Nanobody variants against a DUF2505 domain-containing protein

The starting design is a 122-residue nanobody (VHH) that sits against its target, a DUF2505 domain-containing protein from Actinomycetes, using both its framework and its CDR loops. All structures and outcomes here are computed predictions that have not been measured.

Target sequence: MQISESFVYPAPVELVFEMMTDEDFQSQVCVATFAISHSVEITFDGPDRAAVHTSREMPTKGFPDYAKRIVGMSITANQTIVYDDPDEEGVRFGNMRISMGHAPVGLIGSIVLTPTAEDHTKVEVLGELTSSIPLIGNKIVEAAAPLVTAGIHKERETGLAWLTRV

Starting design: EVQLVESGGGVVQPGGSLRLSCAASGFTIGDYDLYWYRQAAGIERELIASISSDGTTVYVDSVKGRFTISRDNSENTMYLQMNSLRAEDTGLYYCARYDSGERSKRERKAYWGQGTLVTVSS

Computed backbone of the complex, before any changes:
Amino acid sequence: MQISESFVYPAPVELVFEMMTDEDFQSQVCVATFAISHSVEITFDGPDRAAVHTSREMPTKGFPDYAKRIVGMSITANQTIVYDDPDEEGVRFGNMRISMGHAPVGLIGSIVLTPTAEDHTKVEVLGELTSSIPLIGNKIVEAAAPLVTAGIHKERETGLAWLTRV
Amino acid sequence: EVQLVESGGGVVQPGGSLRLSCAASGFTIGDYDLYWYRQAAGIERELIASISSDGTTVYVDSVKGRFTISRDNSENTMYLQMNSLRAEDTGLYYCARYDSGERSKRERKAYWGQGTLVTVSS
Repeated sequence: MQISESFVYPAPVELVFEMMTDEDFQSQVCVATFAISHSVEITFDGPDRAAVHTSREMPTKGFPDYAKRIVGMSITANQTIVYDDPDEEGVRFGNMRISMGHAPVGLIGSIVLTPTAEDHTKVEVLGELTSSIPLIGNKIVEAAAPLVTAGIHKERETGLAWLTRV
Repeated sequence: EVQLVESGGGVVQPGGSLRLSCAASGFTIGDYDLYWYRQAAGIERELIASISSDGTTVYVDSVKGRFTISRDNSENTMYLQMNSLRAEDTGLYYCARYDSGERSKRERKAYWGQGTLVTVSS
């Protein structure tokens, strides 16, 4: 199942990247998505390349009973985004992966930060949400997809608040 | 000298409408990204809408669908059309432009207007 979200931050791409690679910001996003527990680890290779790792224990309350039987009372979502150097136009590409611990669902995709004006940045998130279990796997993906989308929307809201602190 | 002057604030009932203006001098608004902020009593200023030099608009969720940011380059003026106003929209409304210098997380300096007061009450 394809996940595709696009939005604009009213900030320069450098400030957006700085936010995306800030431990406090990533922690606030985890809290905003109702994680039971979380951890954040960010490593840099020079000023512009970074690996952002988050681990979240997410409740399965509100999942269909069939999904709860497979994944249990909570799932651990492990997300990694690896940002490359910006291109000549300042565009930043992040390779994104999400795995769900023992759950048979994951996402492979990208996040792209594009400067669209001096103080505006387009964010594009594209990913493929898949399961390794035949038959029932499609139902798990269908249950997970709205949560992934809601998480992206919560991150957008958190980012708007972060970038507008004056 | 860069200056921004807000106008159009007033008292309105819930569900009403107001149009705010931000008259700019000392720069051409079409060349810059511009912002509307509001400040309720006892709270920090918060972004509500922005318009980029290329015309892209951004709204926070609490105003999306109710507020419209626009500009008239021939009048060097930015506008905020506010519809379906709620009590929560009460506050001092500022327009702003950021200095085109530093782009780090540390500080972005802005030019602010004096603000125009919007009161939504029955």

Numbering is sequential along each chain, with no antibody scheme applied. Binder Asp33, Tyr35, Ser50 and Ser52 meet the target loops around Pro10 and Asp119 and the adjoining strand residue His120. In CDR3, Arg103 and Arg108 form salt bridges with target Glu118 and Asp119, respectively. Framework Tyr37, Arg45, Leu47 and Trp112 cover target Thr164 and Val166, while binder Asp61 pairs with target Arg156.

Each variant is compared with its parent, the best design so far. Mutations are always in the binder.

1. Q: If I introduce p.Tyr35Phe, does binding go down? A: Yes, predicted binding drops sharply. In CDR1, Tyr35 rests against target Pro10 and hydrogen-bonds to the backbone of Pro10 and Asp119. Phenylalanine keeps the ring but lacks the hydroxyl, and the variant has no reliable placement on the target, suggesting that the hydroxyl is an anchor.

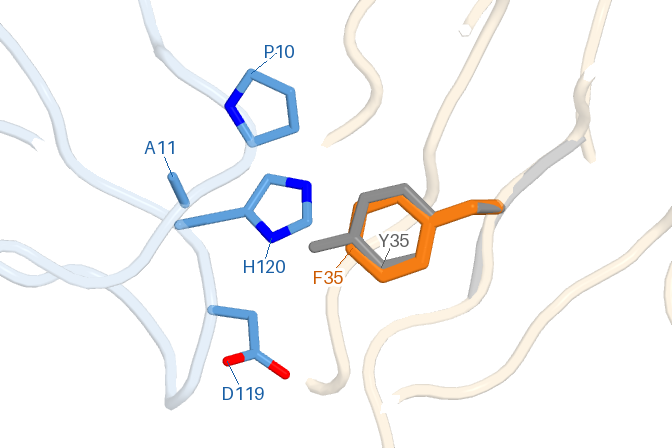
The p.Tyr35Phe variant is laid onto the parent's pose, with the old side chain gray, the new one orange and target Pro10, Asp119 and His120 blue. In every panel, a dashed line is a polar contact in that particular model; the text counts only contacts that most of the models share.

2. Q: Relative to the parent, is p.Lys105Ile a tighter or a looser binder? A: Tighter, by prediction. Lys105 in CDR3 only grazes target Leu15 and Glu18, whereas isoleucine settles against the helical Leu15. This hydrophobic contact probably outweighs the accompanying loss of packing between binder Arg108 and target Pro12. The mutation is carried forward.

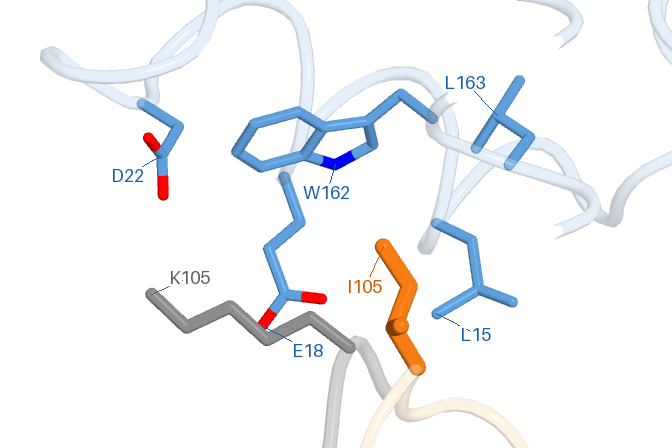
The p.Lys105Ile site is shown with target Leu15, Glu18, Trp162 and Leu163.

3. Q: Does p.Asp33Leu/p.Ser50Tyr/p.Ser100Asn leave affinity intact? A: No, predicted affinity falls steeply. In the parent, Asp33 in CDR1 hydrogen-bonds to target His120 and the Asp119 backbone, Ser50 in CDR2 also bonds to His120, and Ser100 in CDR3 brushes target Glu118. Larger side chains may crowd His120, but the variant's position is uncertain and this comparison cannot apportion blame.

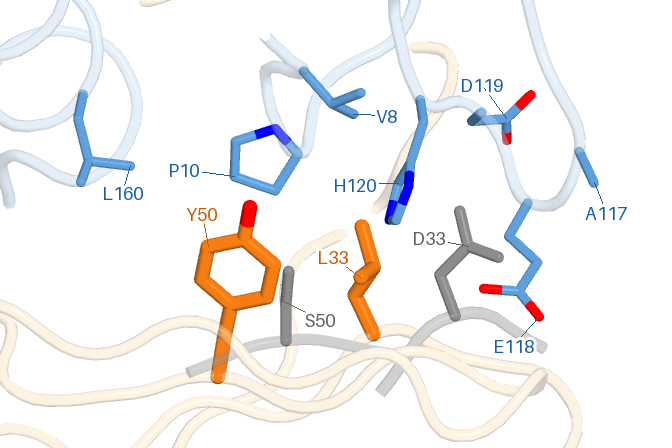
The p.Asp33Leu/p.Ser50Tyr sites are shown with target Pro10, Asp119 and His120.

4. Q: Does p.Ser50Tyr alone bind more tightly or more loosely than the parent? A: Far more loosely, in the model. The small serine that hydrogen-bonds to target His120 gives way to a bulky ring, and no convincing complex emerges. There is probably too little room here. This mutation could account for the previous result, though that does not show its companions were harmless.

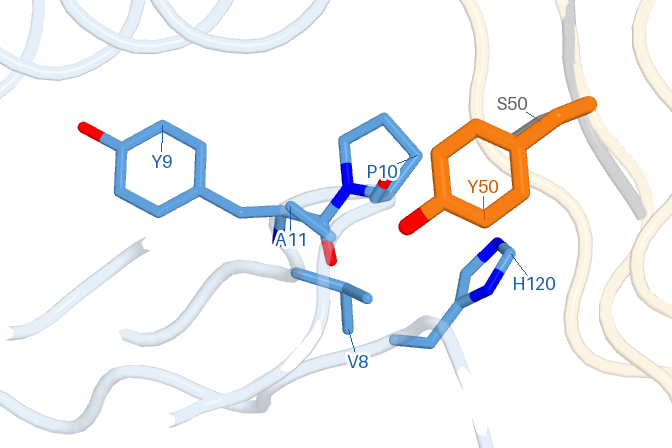
The p.Ser50Tyr variant is laid onto the parent's pose beside target Val8, Pro10 and His120.

5. Q: Can p.Asp33Asn/p.Ile105Lys/p.Arg108Ser be regarded as beneficial? A: No, it is predicted to be strongly detrimental. Asparagine removes a negative charge near target Asp119, but the other mutations replace Ile105 and Arg108, which both lean on target Leu15. Losing that packing may contribute, although the variant cannot be placed reliably and the effects are entangled.

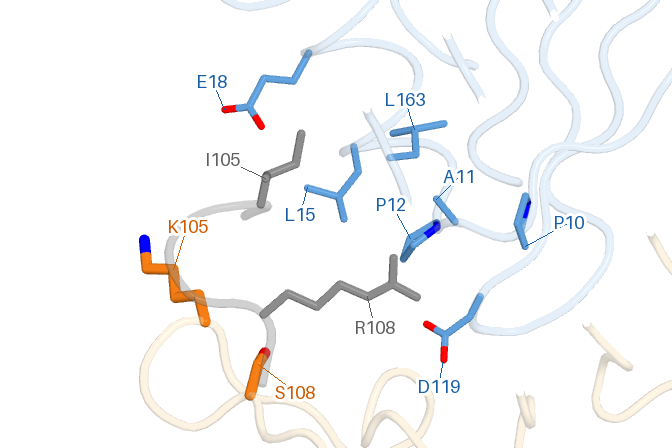
The p.Ile105Lys/p.Arg108Ser sites are overlaid on the parent's pose with target Leu15, Glu18 and Asp119.

6. Q: Is the nanobody a worse binder after p.Arg103Glu? A: Yes, it is expected to bind worse. In this parent, Arg103 in CDR3 only skims target Pro12, Glu14, Leu15 and Glu118, and with glutamate the binding geometry is uncertain. Such light contacts explain little, but a negative charge plausibly repels the nearby target glutamates.

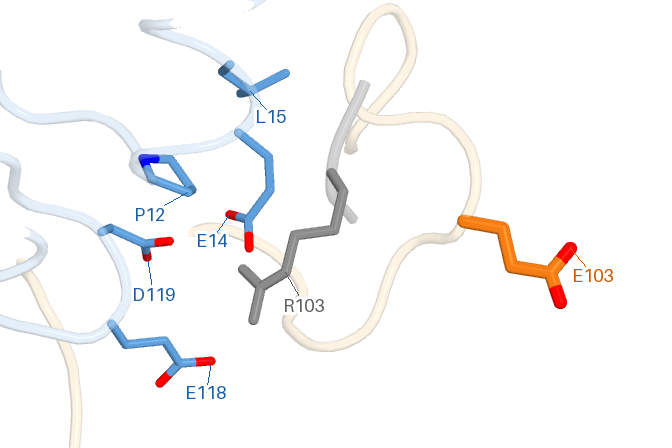
The p.Arg103Glu variant is laid onto the parent's pose near target Pro12, Glu14 and Glu118.

7. Q: If I introduce p.Tyr35Asn, does binding go down? A: Yes, computed binding falls a long way. The parent's Tyr35 lies against target Pro10 and hydrogen-bonds to its backbone. Asparagine can form hydrogen bonds but is much shorter, and it yields no dependable pose. Together with the phenylalanine result, this suggests that the site needs both ring and hydroxyl.

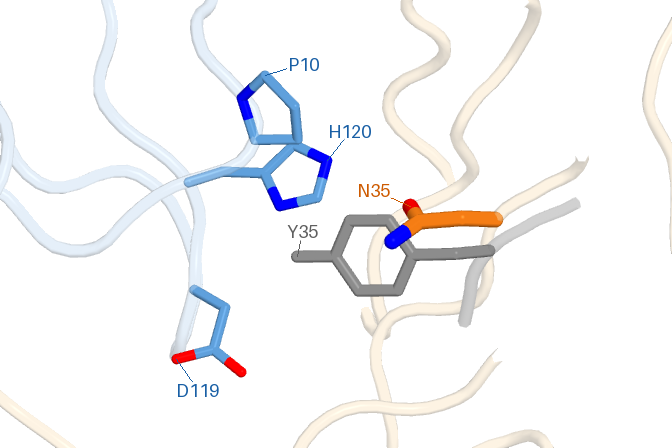
The p.Tyr35Asn site is shown with target Pro10, Asp119 and His120.

8. Q: Relative to the parent, is p.Ser53Lys tighter or looser? A: Much looser, by prediction. Ser53 in CDR2 makes only glancing contact with target Ala117, yet the lysine variant has no well-defined position. A long, charged side chain may be hard to fit here, but the contacts do not explain so large a loss.

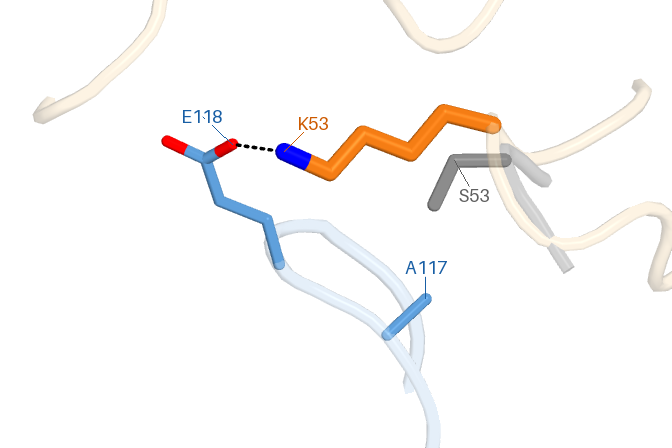
The p.Ser53Lys site is shown with target Ala117 and Glu118.

9. Q: Does p.Arg108Leu leave affinity intact? A: No, modelled affinity drops greatly. Arg108 in CDR3 rests on target Leu15, a contact that leucine might seem suited to keep, but the variant gives no trustworthy arrangement. Arginine's reach, or its charge near the target's acidic loop, probably matters more than added hydrophobicity.

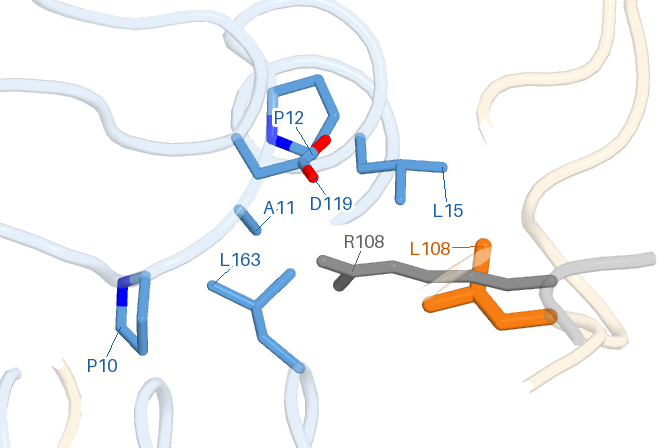
The p.Arg108Leu variant is laid onto the parent's pose with target Pro10, Leu15 and Asp119.

10. Q: Would p.Ile105Arg bind more tightly or more loosely than the parent? A: More tightly, in the model. This CDR3 position trades packing on target Leu15 for packing on Pro12 and a salt bridge with Glu14. Lysine fares worse than isoleucine here, so the gain probably reflects arginine's reach and broad guanidinium group more than charge alone. Arg105 is carried forward.

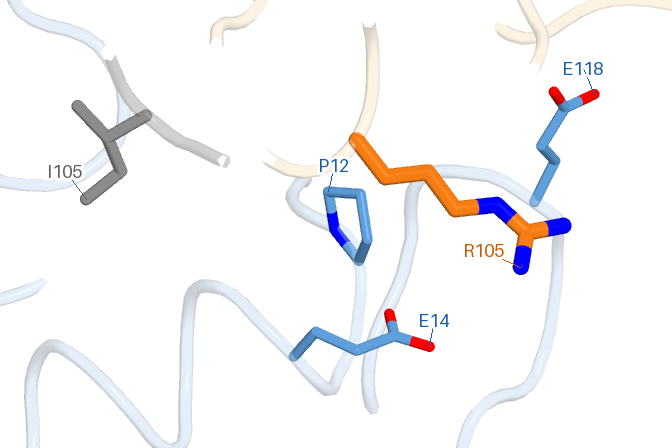
The p.Ile105Arg site is shown with target Pro12, Glu14 and Glu118, with the old binder laid onto the new pose.

11. Q: Can p.Tyr98Phe/p.Arg105Met/p.Arg108Tyr be regarded as beneficial? A: No, it is computed to be highly detrimental. In the parent's CDR3, Tyr98 merely brushes target Asp119 and Val166, while Arg105 pairs with target Glu14. Binder Arg108 now hydrogen-bonds to the target's Pro10 backbone, lies against Ala11 and Leu15, and forms a salt bridge with Asp119. The variant has no clear placement. Losing the positive charges is a plausible cause, but no mutation is isolated.

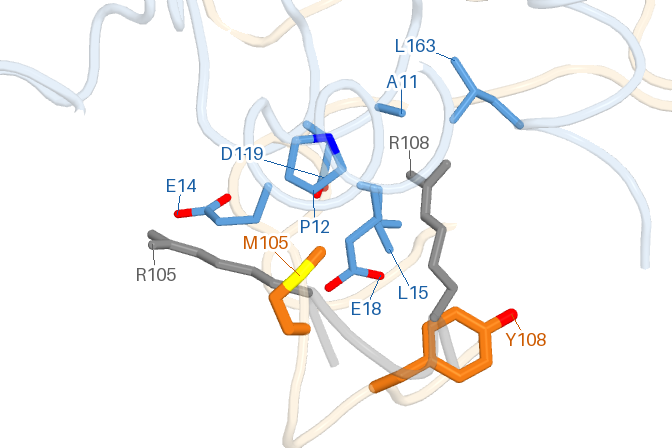
The p.Arg105Met/p.Arg108Tyr sites are overlaid on the parent's pose with target Glu14, Leu15 and Asp119.

12. Q: Is the nanobody a worse binder after p.Arg108Lys? A: Yes, it is predicted to bind far worse. Lysine keeps the salt bridge with target Asp119 and also reaches Glu118, but loses the Pro10 backbone bond and the packing against Ala11 and Leu15. Elsewhere, binder Leu47 gains contact with target Pro10, while binder Tyr37 loses its packing on target Thr164. Charge alone seems unable to replace arginine's shape and hydrogen bonding.

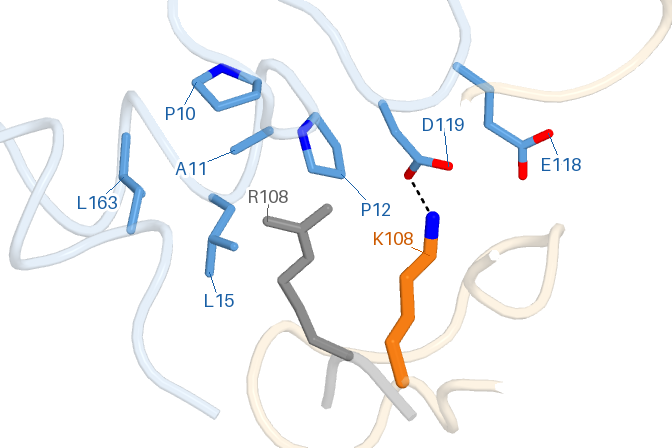
The p.Arg108Lys site is shown with target Pro10, Leu15, Glu118 and Asp119.

13. Q: If I introduce p.Asp33His/p.Ser52Ala/p.Asp54Ser, does binding go down? A: Yes, expected binding drops steeply. The parent's Asp33 bonds to target His120 and the Asp119 backbone. In CDR2, Ser52 sits against target His120 and Asp54 grazes target Thr116. Histidine may be too bulky at position 33, but without a credible pose or separate tests the cause remains open.

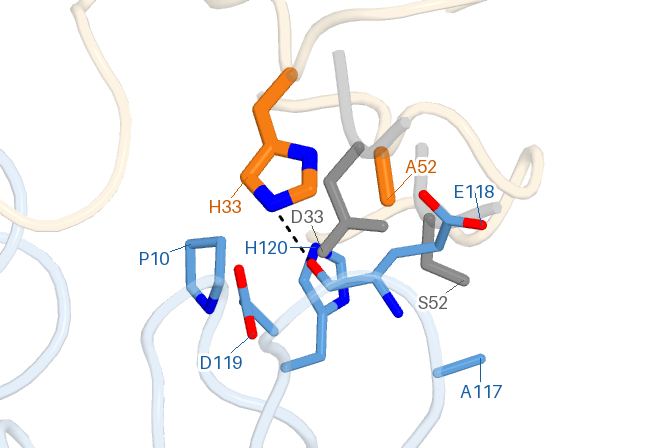
The p.Asp33His/p.Ser52Ala sites are shown with target Ala117, Asp119 and His120.

14. Q: Relative to the parent, is p.Asp54Gln tighter or looser? A: Looser, by prediction. The mutation lengthens a CDR2 side chain and removes its charge. Both aspartate and glutamine scarcely reach target Thr116, so the contacts do not account for the loss.

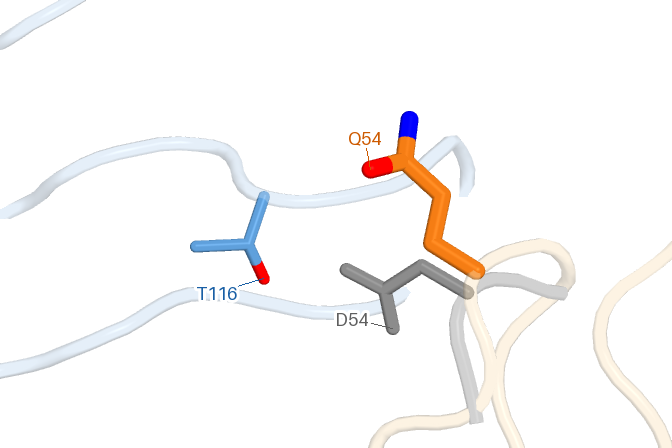
The p.Asp54Gln site is shown with target Thr116.

15. Q: Does p.Ser50His leave affinity intact? A: No, predicted affinity falls sharply. Histidine replaces the serine that hydrogen-bonds to target His120, and the complex becomes ill-defined. Histidine and tyrosine can both form hydrogen bonds, so their shared result points to a limit on size.

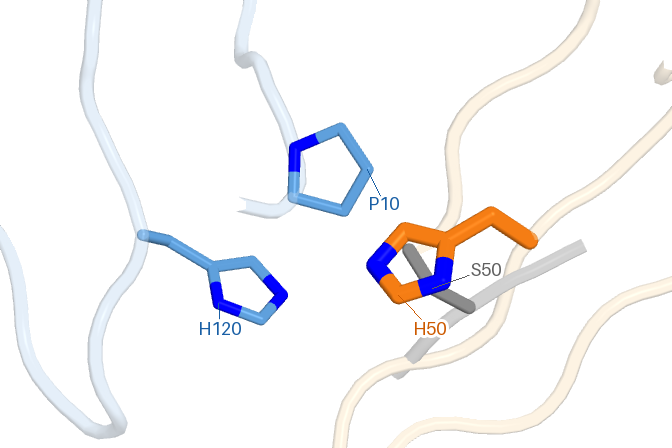
The p.Ser50His site is shown with target Pro10 and His120.

16. Q: Would p.Asp33Ala/p.Glu102Ser/p.Arg105Ile bind more tightly or more loosely than the parent? A: More tightly, in the model. Ala33 still touches target Asp119 and removes the like charge beside it, but gives up aspartate's hydrogen bonds and its contact with target His120. Binder Tyr35 also loses its bond to the Asp119 backbone. In CDR3, Ser102 brushes target Leu15, whereas Glu102 has no steady contact. Ile105 leaves target Pro12 and Glu14 to nestle among the helical Leu15, Glu18, Trp162 and Leu163, its backbone hydrogen-bonding to Glu18. Reduced repulsion and broader hydrophobic packing may both help, but no mutation can take sole credit. All three are carried forward.

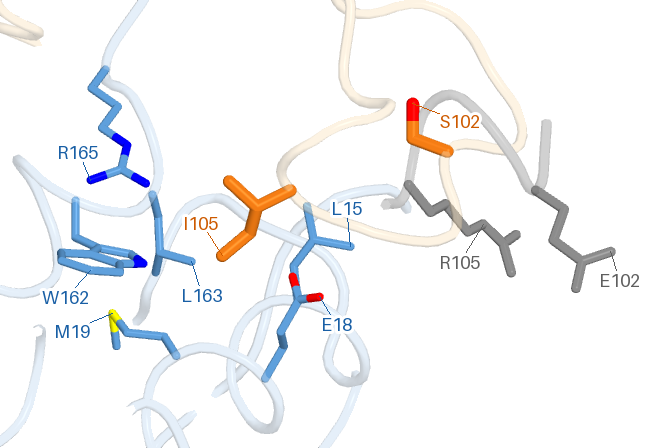
The p.Glu102Ser/p.Arg105Ile sites are shown with target Leu15, Glu18, Trp162 and Leu163, with the old binder laid onto the new pose.

The best design overall differs from the start by p.Asp33Ala/p.Glu102Ser/p.Lys105Ile. It is predicted to bind far better than the start, with moderate confidence in its modelled interface.

Final design: EVQLVESGGGVVQPGGSLRLSCAASGFTIGDYALYWYRQAAGIERELIASISSDGTTVYVDSVKGRFTISRDNSENTMYLQMNSLRAEDTGLYYCARYDSGSRSIRERKAYWGQGTLVTVSS

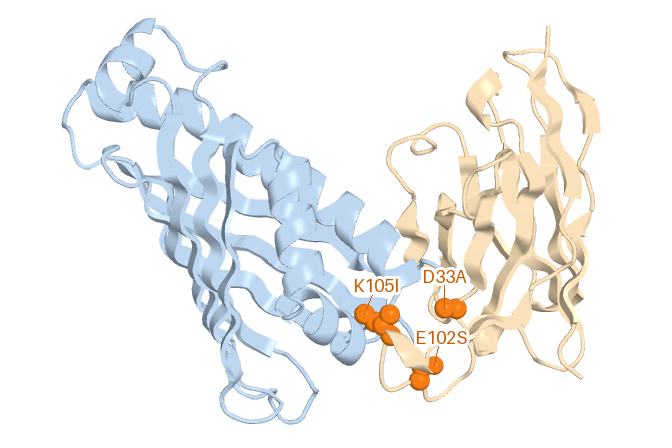
The whole final complex is shown with the target pale blue, the binder pale orange and the side chains that differ from the start as orange spheres.

The predictions favor a binder anchored by Tyr35, Ser50 and Arg108. Tyrosine offers a ring and a hydroxyl to target Pro10, and serine is a small hydrogen-bonding partner for target His120. Arginine combines backbone bonding and packing with a salt bridge to target Asp119. The framework contacts with target Arg156, Thr164 and Val166 are also present in the final design, though untested by mutation.

At binder position 105, the predictions favor isoleucine against the target's helices or arginine reaching target Glu14. Arginine leads when only that position changes, while isoleucine with Ala33 and Ser102 ranks highest overall. They disfavor bulky rings at position 50, lysine at 53, glutamine at 54, glutamate at 103, and even conservative replacements of Tyr35 or Arg108.